Q: The target is an HTH cro/C1-type domain-containing protein: MNSKKTILLPKYQKIFEQIGENIKLARKRRKLTTEQVSERAGIHRATLYRIEKGDPAVAIGHYFNVFRVLNLQNDFLKLAVDDEFGRKLQDLDLL

The starting antibody Fv, numbered sequentially along its heavy (HC) and light (LC) chains, is: VH: EVQLVESGGGLIQPGGSLRLSCSASEFTISDYWMTWVRQAPGKGLEWVSIIRSTGSAEYADSVKGRFSISRDDSRNTLYLQMNSLRAEDTAVYYCARDPPYGGDSSSPDNFQIWGQGTMVTVSS VL: QSALTQPPSASGSPGQSVTISCTGTRSDIRDHGFVSWYQQHPGKAPKLIISEDNKLQSGVPARFSGSKSGNRASLTVSGLQTEDEADYYCSSYDDSTDIDVFGTGTKVTVL

Predicted complex (target, then binder):
Amino acid sequence: MNSKKTILLPKYQKIFEQIGENIKLARKRRKLTTEQVSERAGIHRATLYRIEKGDPAVAIGHYFNVFRVLNLQNDFLKLAVDDEFGRKLQDLDLL
Amino acid sequence: EVQLVESGGGLIQPGGSLRLSCSASEFTISDYWMTWVRQAPGKGLEWVSIIRSTGSAEYADSVKGRFSISRDDSRNTLYLQMNSLRAEDTAVYYCARDPPYGGDSSSPDNFQIWGQGTMVTVSS
Amino acid sequence: QSALTQPPSASGSPGQSVTISCTGTRSDIRDHGFVSWYQQHPGKAPKLIISEDNKLQSGVPARFSGSKSGNRASLTVSGLQTEDEADYYCSSYDDSTDIDVFGTGTKVTVL
């Protein structure tokens, strides 16, 4: 009922649209079809269409499986790693 | 009100150039995917070009290499530069705002919006 | 331009149902793709009435419905009214070109 769809403000949706575009370009650089990627990722082709459009309601695990098929799974390890603000907060606590 | 207004259409000889403009009111064009769609007299609709919120662009094969889509965010205006025009480019040209994927279709911020169109005639 | 295939015309009397087909290929409509439907009255810009195969747009009467199976999508207008007389276009993203493609269009006449 509630929550069934994740809705983002347009400015934050741009981030997901950029991620979706990056995925599409990575697929096309490898000369893979949507059928090839979706089969290997274990998702329906319609789900890959949503991913490539930046749909935030698609489960993060499906995004990960697409990255895995493209051999880009390690990009997930980069999330939240470069946290300059959080490190500054931590430094203040040591004072 | 939220609206799009096209301008820059007219009569031009084959091989000529025109620049179409599409001015947006009451929304920020860089937040949306913006498109040009054309319709030759008595014919169906044809997607011509898209510029995404990221700035990336795509073109129909029929216009690739001759047309260039762009936007000026400071003027909130979409452009279509049309070079090497041919008779088959004769059409009404519409600009449109695409709704964000996954957006709430009951919210006016997520409506698809079209301009009134501007006529381009390519004739010798 | 490659186009999705639609019948050129369809007709019905007021109160009847009219169904318009839209046939595509693997690069666009085929299973798990999304289809949009547009209504265009003479002299007017197109209006989006259905998105994502069957999602009715705000302000569009509930007598409009969309469906999709395989490489074919359908628009049904039930309880046909005179204001429904218009041209109707389907549209889908085409992965081979990275841009949307329209159907050939269907003129609906209300008898």

A: Every structure and binding outcome here is a prediction from a modelled interface, not a measurement.

Q: The first round puts phenylalanine in place of LC His32, valine in place of LC Phe34 and serine in place of LC Tyr93. What happens?

A: It is a predicted loss, so the starting design remains the current lead. LC Phe34 and Tyr93 both rest against target Tyr49, and smaller side chains may leave that ring uncovered. The variant has no reliable placement, so its own contacts are unknown.

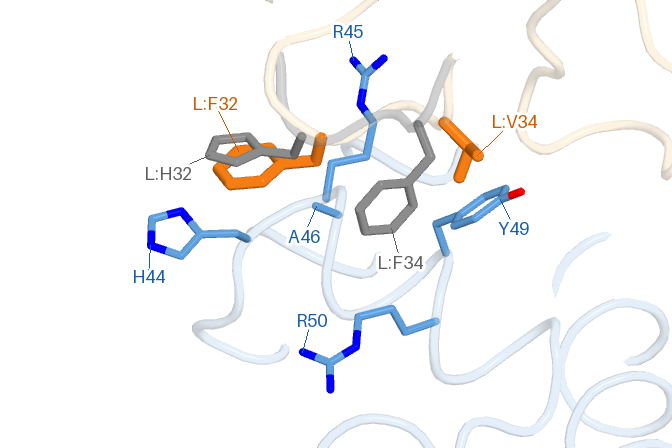
Phenylalanine and valine (orange) in place of LC His32 and Phe34 (gray) are overlaid on the earlier pose by target Arg45 and Tyr49 (blue). The close-ups each come from a single predicted structure, whose polar contacts are dashed; only those that persist from model to model count as bonds in the text.

Q: What about aspartate in place of HC Glu58, phenylalanine in place of LC His32 and glutamate in place of LC Tyr93?

A: Predicted affinity is about level, and none is kept. The pose shifts: LC Glu93 forms salt bridges with target Lys24 and Lys53, while LC Phe32 makes a backbone hydrogen bond to target Tyr49. These may offset the lost tyrosine packing.

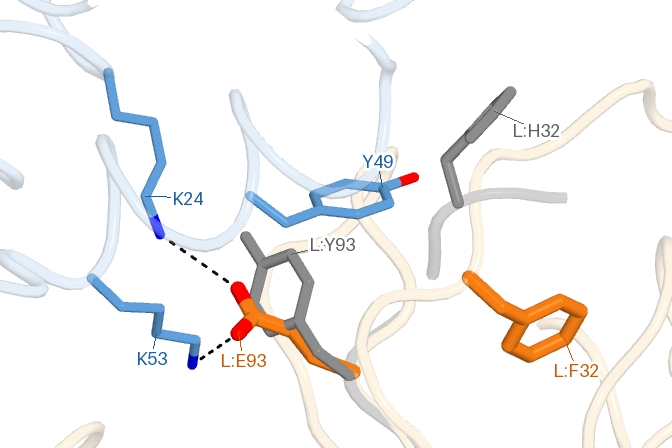
LC Phe32 and Glu93 appear with target Lys24, Tyr49 and Lys53, the old binder overlaid on the new pose.

Q: And leucine in place of HC Trp33, alanine in place of HC Arg52 and histidine in place of LC Tyr93?

A: These are expected to reduce affinity, and the pose is uncertain. Removing HC Arg52 could ease repulsion from target Lys24, but HC Trp33 hydrogen-bonds to target Glu17 and lies against Lys53. Leucine's side chain cannot supply that bond.

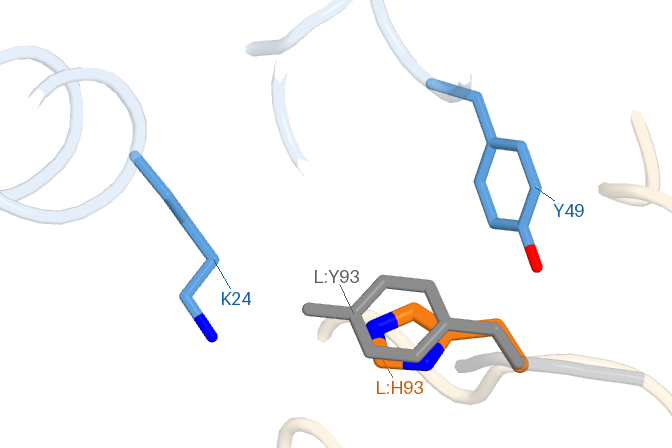
Histidine in place of LC Tyr93 is overlaid near target Lys24 and Tyr49.

Q: How do phenylalanine in place of HC Ile29 and lysine in place of LC Tyr93 fare?

A: They bring a predicted loss, without a dependable pose. Lysine removes a ring from beside target Tyr49 and may be repelled by target Lys24. HC Ile29 has no stable target contact, though a bulkier residue could disturb its loop.

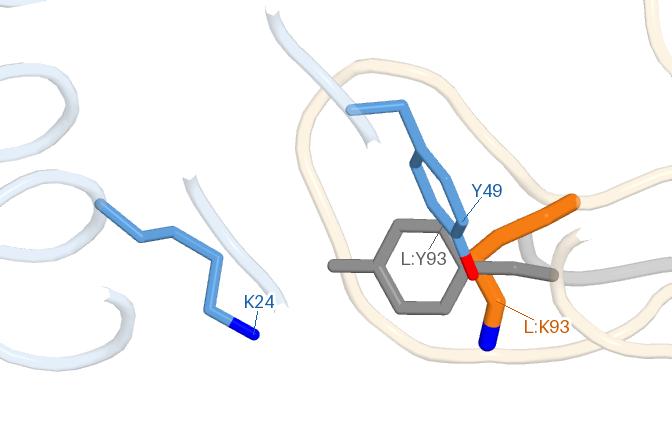
Lysine in place of LC Tyr93 is shown with target Lys24 and Tyr49.

Q: What follows from glycine in place of LC His32, phenylalanine in place of LC Tyr93 and arginine in place of LC Ser96?

A: A predicted loss follows, with no clear placement. The old contacts explain little: LC His32 only grazes target Arg45, LC Ser96 has no lasting partner, and phenylalanine retains a ring for target Tyr49.

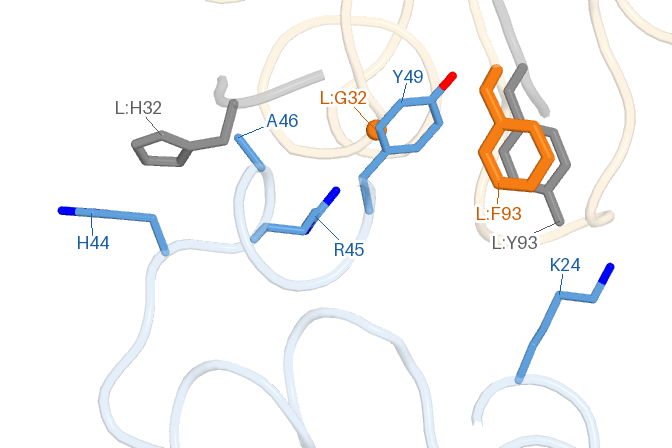
The substituted LC Gly32 and Phe93 are overlaid near target Lys24, Arg45 and Tyr49.

Q: This round has glutamine in place of HC Pro100 and leucine in place of LC Ile99. How does it compare?

A: It is a predicted gain, and both enter the current lead. In CDR-H3, HC Gln100 settles against target Gln13, where proline had no steady partner. HC Asp104 also reaches target Ile7, and LC Arg30 adds a backbone hydrogen bond to target Arg45. Releasing proline's constraint may help the loop fit, although LC Leu99, which stays off the target, could contribute indirectly.

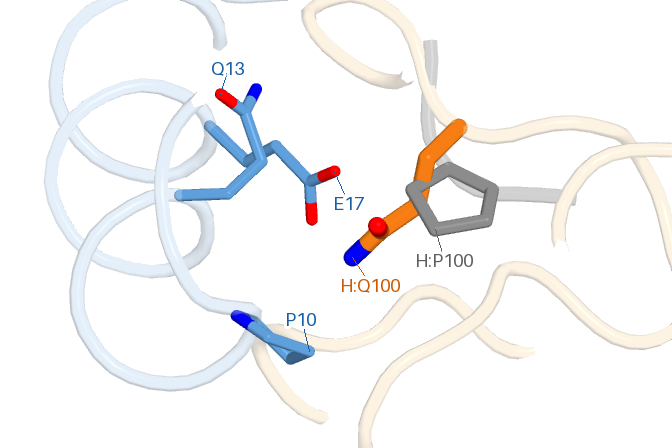
Glutamine in place of HC Pro100 is shown with target Pro10, Gln13 and Glu17.

Q: What of glutamine in place of HC Arg52, valine in place of LC His32 and glutamine in place of LC Asp98?

A: The predicted loss is large, and the pose unresolved. In the current lead, LC Asp98 pairs with target Lys24 and Lys28, and LC His32 lies against target Tyr49. Neutral glutamine cannot keep those salt bridges, which probably contributes.

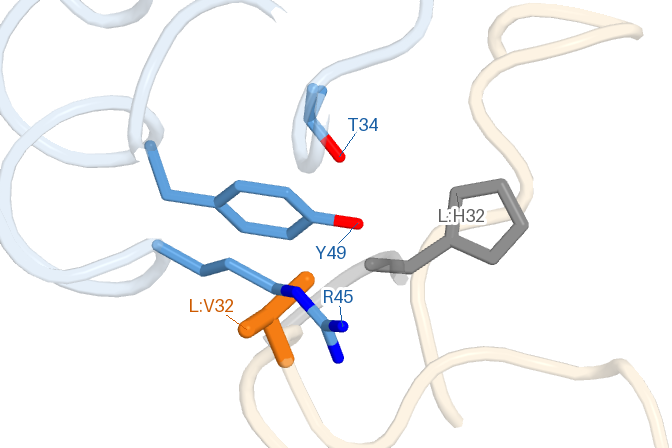
Valine in place of LC His32 is overlaid near target Thr34, Arg45 and Tyr49.

Q: And glutamate in place of LC Asp31, valine in place of LC His32 and lysine in place of LC Asp95?

A: They are expected to reduce affinity sharply. LC Asp95 forms salt bridges with target Arg27 and Lys28, so lysine would face its own charge. Lengthening LC Asp31 might also upset its pairing with target Arg45, though no trustworthy pose confirms either idea.

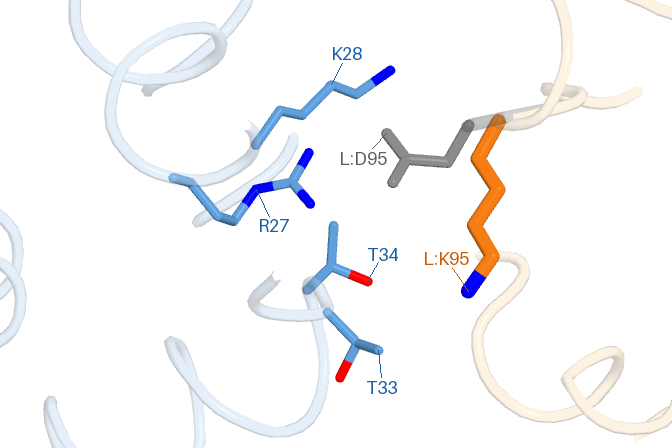
Lysine in place of LC Asp95 is overlaid near target Arg27 and Lys28.

Q: How about leucine in place of LC His32 and tyrosine in place of LC Asp98?

A: That pair gives a large predicted loss and cannot be placed reliably. Tyrosine adds bulk and removes the charge facing target Lys24 and Lys28. The change beside target Tyr49 may share the blame.

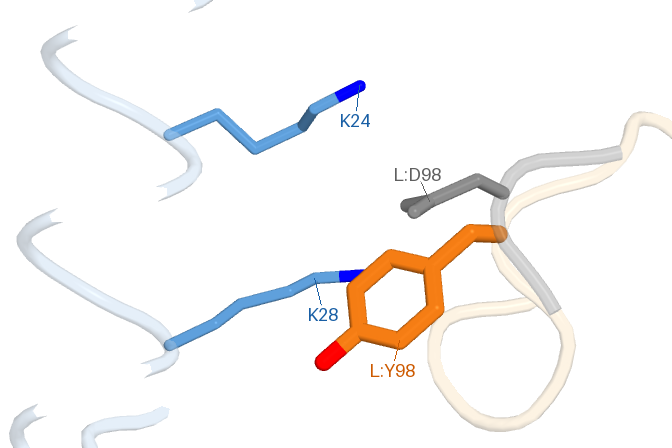
Tyrosine in place of LC Asp98 is overlaid near target Lys24 and Lys28.

Q: What comes of valine in place of HC Ser30, glutamine in place of HC Asp31 and proline in place of LC Arg30?

A: A steep predicted loss, with the new contacts unknown. Target Lys14 has a backbone hydrogen bond with HC Ser30 and a salt bridge with HC Asp31. Glutamine gives up the charge, while branched valine and rigid proline may distort loops that make backbone bonds to target Lys14 and Arg45.

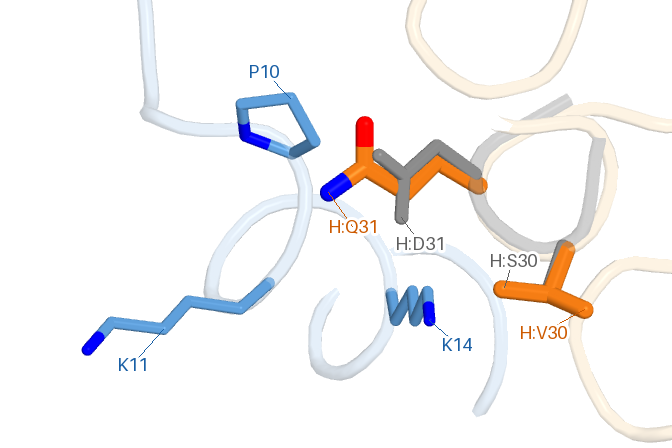
The substituted HC Val30 and Gln31 are overlaid near target Pro10, Lys11 and Lys14.

Q: And leucine in place of HC Thr54, aspartate in place of HC Ser56 and tryptophan in place of LC Phe34?

A: This round is expected to reduce affinity greatly and yields no settled pose. HC Thr54 and Ser56 both hydrogen-bond to target Glu21. Leucine lacks a hydroxyl, and aspartate would probably repel the acid. Tryptophan may also crowd target Ala46.

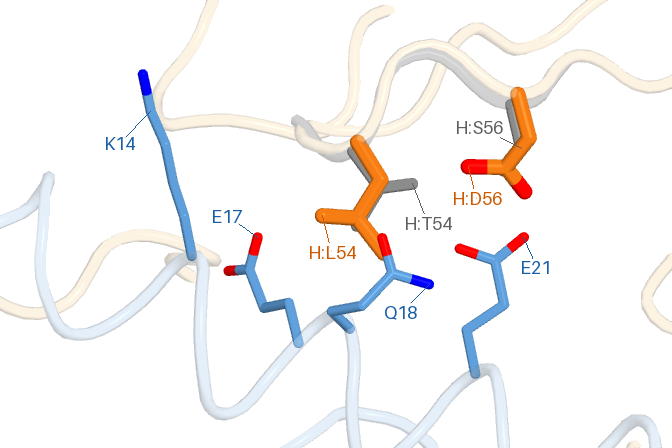
The substituted HC Leu54 and Asp56 are overlaid near target Gln18 and Glu21.

Q: What happens with asparagine in place of HC Asp31, tyrosine in place of HC Trp33 and isoleucine in place of LC His32?

A: Together they are expected to enhance affinity, and all join the current lead. HC Asn31 stays against target Pro10 but loses the Lys14 salt bridge. HC Tyr33 leans on target Glu17, without tryptophan's hydrogen bond or its contact with target Lys53. LC Ile32 leaves target Tyr49 and only brushes Arg45, and LC Asp31 loses its bond to target Thr34.

The benefit may come from a better fit nearby: HC Tyr32 now meets target Pro10 and HC Gln100 hydrogen-bonds to target Glu17, although HC Arg71 approaches the like-charged target Lys14. No single substitution can be credited.

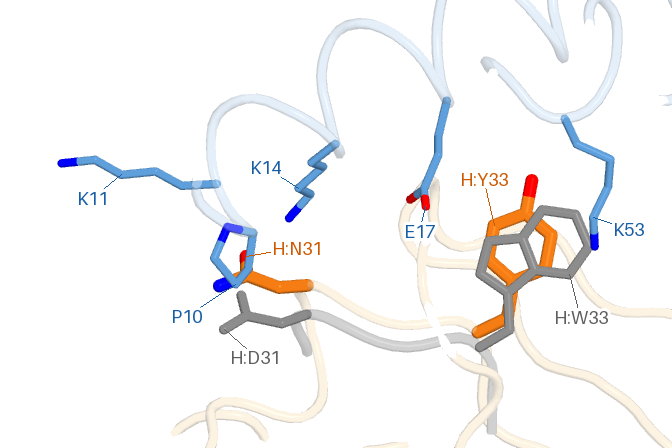
The substituted HC Asn31 and Tyr33 appear with target Pro10, Lys14, Glu17 and Lys53.

Q: What about arginine in place of HC Ser53, aspartate in place of HC Ser56 and proline in place of LC Asp95?

A: The result is a large predicted loss with an uncertain pose. Proline cannot form salt bridges with target Arg27 and Lys28, and aspartate again faces target Glu21. Arginine may be too big where HC Ser53 fits against target Lys14 and bonds to Glu17.

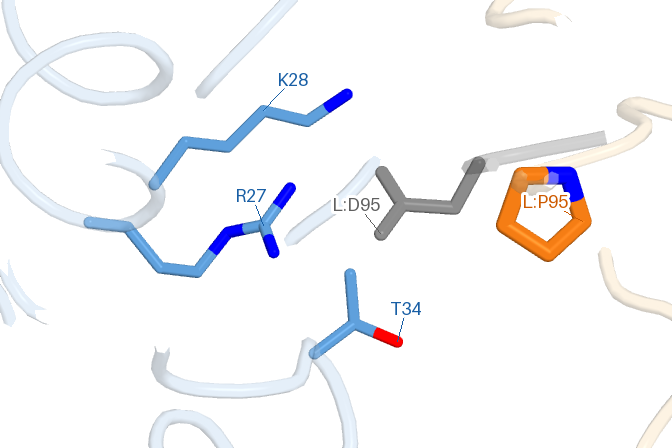
Proline in place of LC Asp95 is overlaid near target Arg27, Lys28 and Thr34.

Q: How do serine in place of HC Thr54, glycine in place of HC Tyr101 and isoleucine in place of LC Phe34 compare?

A: They are expected to reduce affinity substantially. HC Tyr101 covers target Arg50, Lys53 and Asp55, whereas glycine offers only a backbone hydrogen bond to target Glu17. HC Ser54 keeps the bond to target Glu21 but loses threonine's packing, and LC Ile34 no longer reaches target Arg50.

Hydrogen bonds from HC Gln100 to target Glu17 and HC Gly102 to target Leu8 also disappear. A new salt bridge between HC Arg52 and target Glu21 apparently cannot compensate.

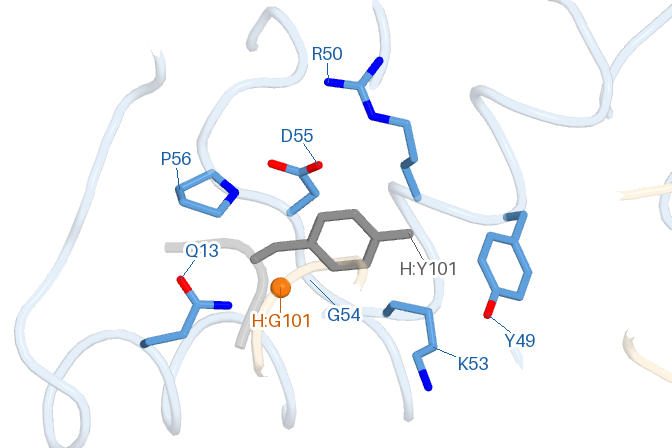
Glycine in place of HC Tyr101 is shown with target Arg50, Lys53 and Asp55.

Q: And threonine in place of HC Ala57, serine in place of HC Gly103 and glutamine in place of HC Phe111?

A: That is a predicted gain, and the current lead takes all three. Their own contacts do not explain it: HC Ser103 only skims target Lys5 and Ile7, and the others have no steady partner. The effect may be indirect, as HC Gln100 now presses against target Glu17 and LC Glu52 forms a salt bridge with target Arg50, while LC Asp98 loses its bridge to target Lys28.

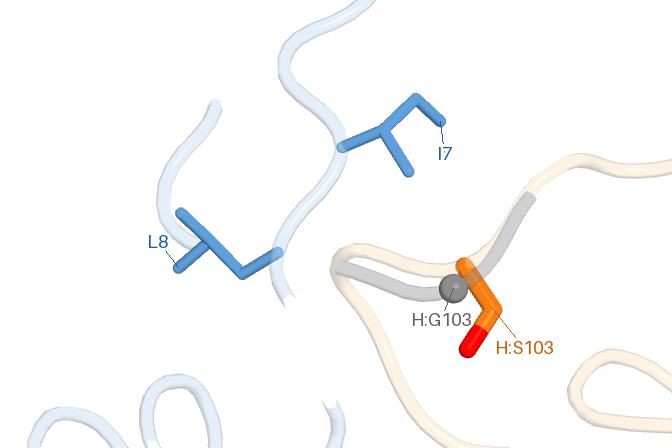
Serine in place of HC Gly103 is shown with target Ile7 and Leu8.

Q: What do aspartate in place of HC Ser30 and glutamate in place of HC Ser53 do?

A: They produce a large predicted loss and no convincing pose. Both serines touch target Lys14, which might seem to invite acids. But HC Ser53 also hydrogen-bonds to target Glu17, which would probably repel glutamate.

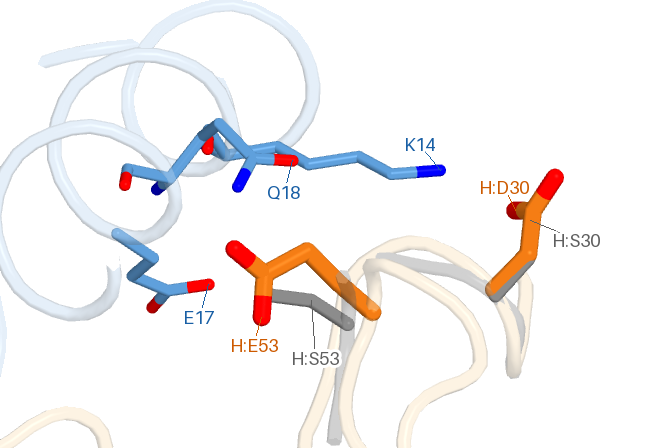
The substituted HC Asp30 and Glu53 are overlaid near target Lys14, Glu17 and Gln18.

Q: What about tyrosine in place of HC Thr54, lysine in place of LC Gly33 and tryptophan in place of LC Tyr93?

A: These are expected to reduce affinity markedly, and the placement is unclear. Larger rings may not fit where HC Thr54 meets target Gln18 and Glu21, or where LC Tyr93 meets target Tyr49. Lysine would also bring positive charge near target Arg45.

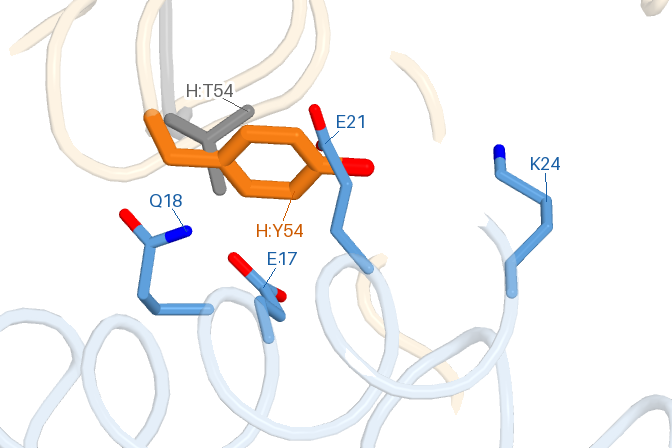
Tyrosine in place of HC Thr54 is overlaid near target Gln18 and Glu21.

Q: Which design is best overall?

A: It carries HC Asn31, Tyr33, Thr57, Gln100, Ser103 and Gln111, with LC Ile32 and Leu99. It shows a large predicted gain over the start, and its interface is modelled with confidence.

Its sequence is: VH: EVQLVESGGGLIQPGGSLRLSCSASEFTISNYYMTWVRQAPGKGLEWVSIIRSTGSTEYADSVKGRFSISRDDSRNTLYLQMNSLRAEDTAVYYCARDPQYGSDSSSPDNQQIWGQGTMVTVSS VL: QSALTQPPSASGSPGQSVTISCTGTRSDIRDIGFVSWYQQHPGKAPKLIISEDNKLQSGVPARFSGSKSGNRASLTVSGLQTEDEADYYCSSYDDSTDLDVFGTGTKVTVL

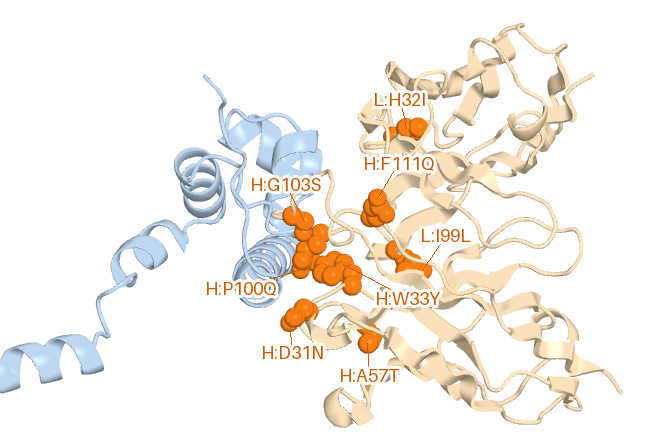
The whole final complex shows the target in pale blue, the binder in pale orange and side chains that differ from the start as orange spheres.

Q: What does this target want from a binder?

A: The predictions favor acids facing its basic residues: LC Asp95 at target Arg27 and Lys28, LC Asp98 at target Lys24, LC Asp31 at target Arg45 and LC Glu52 at target Arg50. They favor aromatic rings for packing, with LC Phe34 and Tyr93 on target Tyr49 and HC Tyr101 across target Arg50, Lys53 and Asp55.

Target Glu17 and Glu21 suit neutral hydrogen-bond donors, namely small hydroxyl residues at HC 53, 54 and 56 and glutamine at HC 100, with HC Tyr33 packed alongside. HC Asn31 and Tyr32 cover target Pro10, and HC Gly102 pairs backbones with target Leu8.

Because the substitutions come in groups, each preference is an inference. With that caution, the predictions favor keeping charge and bulk out of HC 53, 54 and 56, and avoiding both the loss of the CDR-L3 acids and the trimming of the rings at HC 101 and LC 34.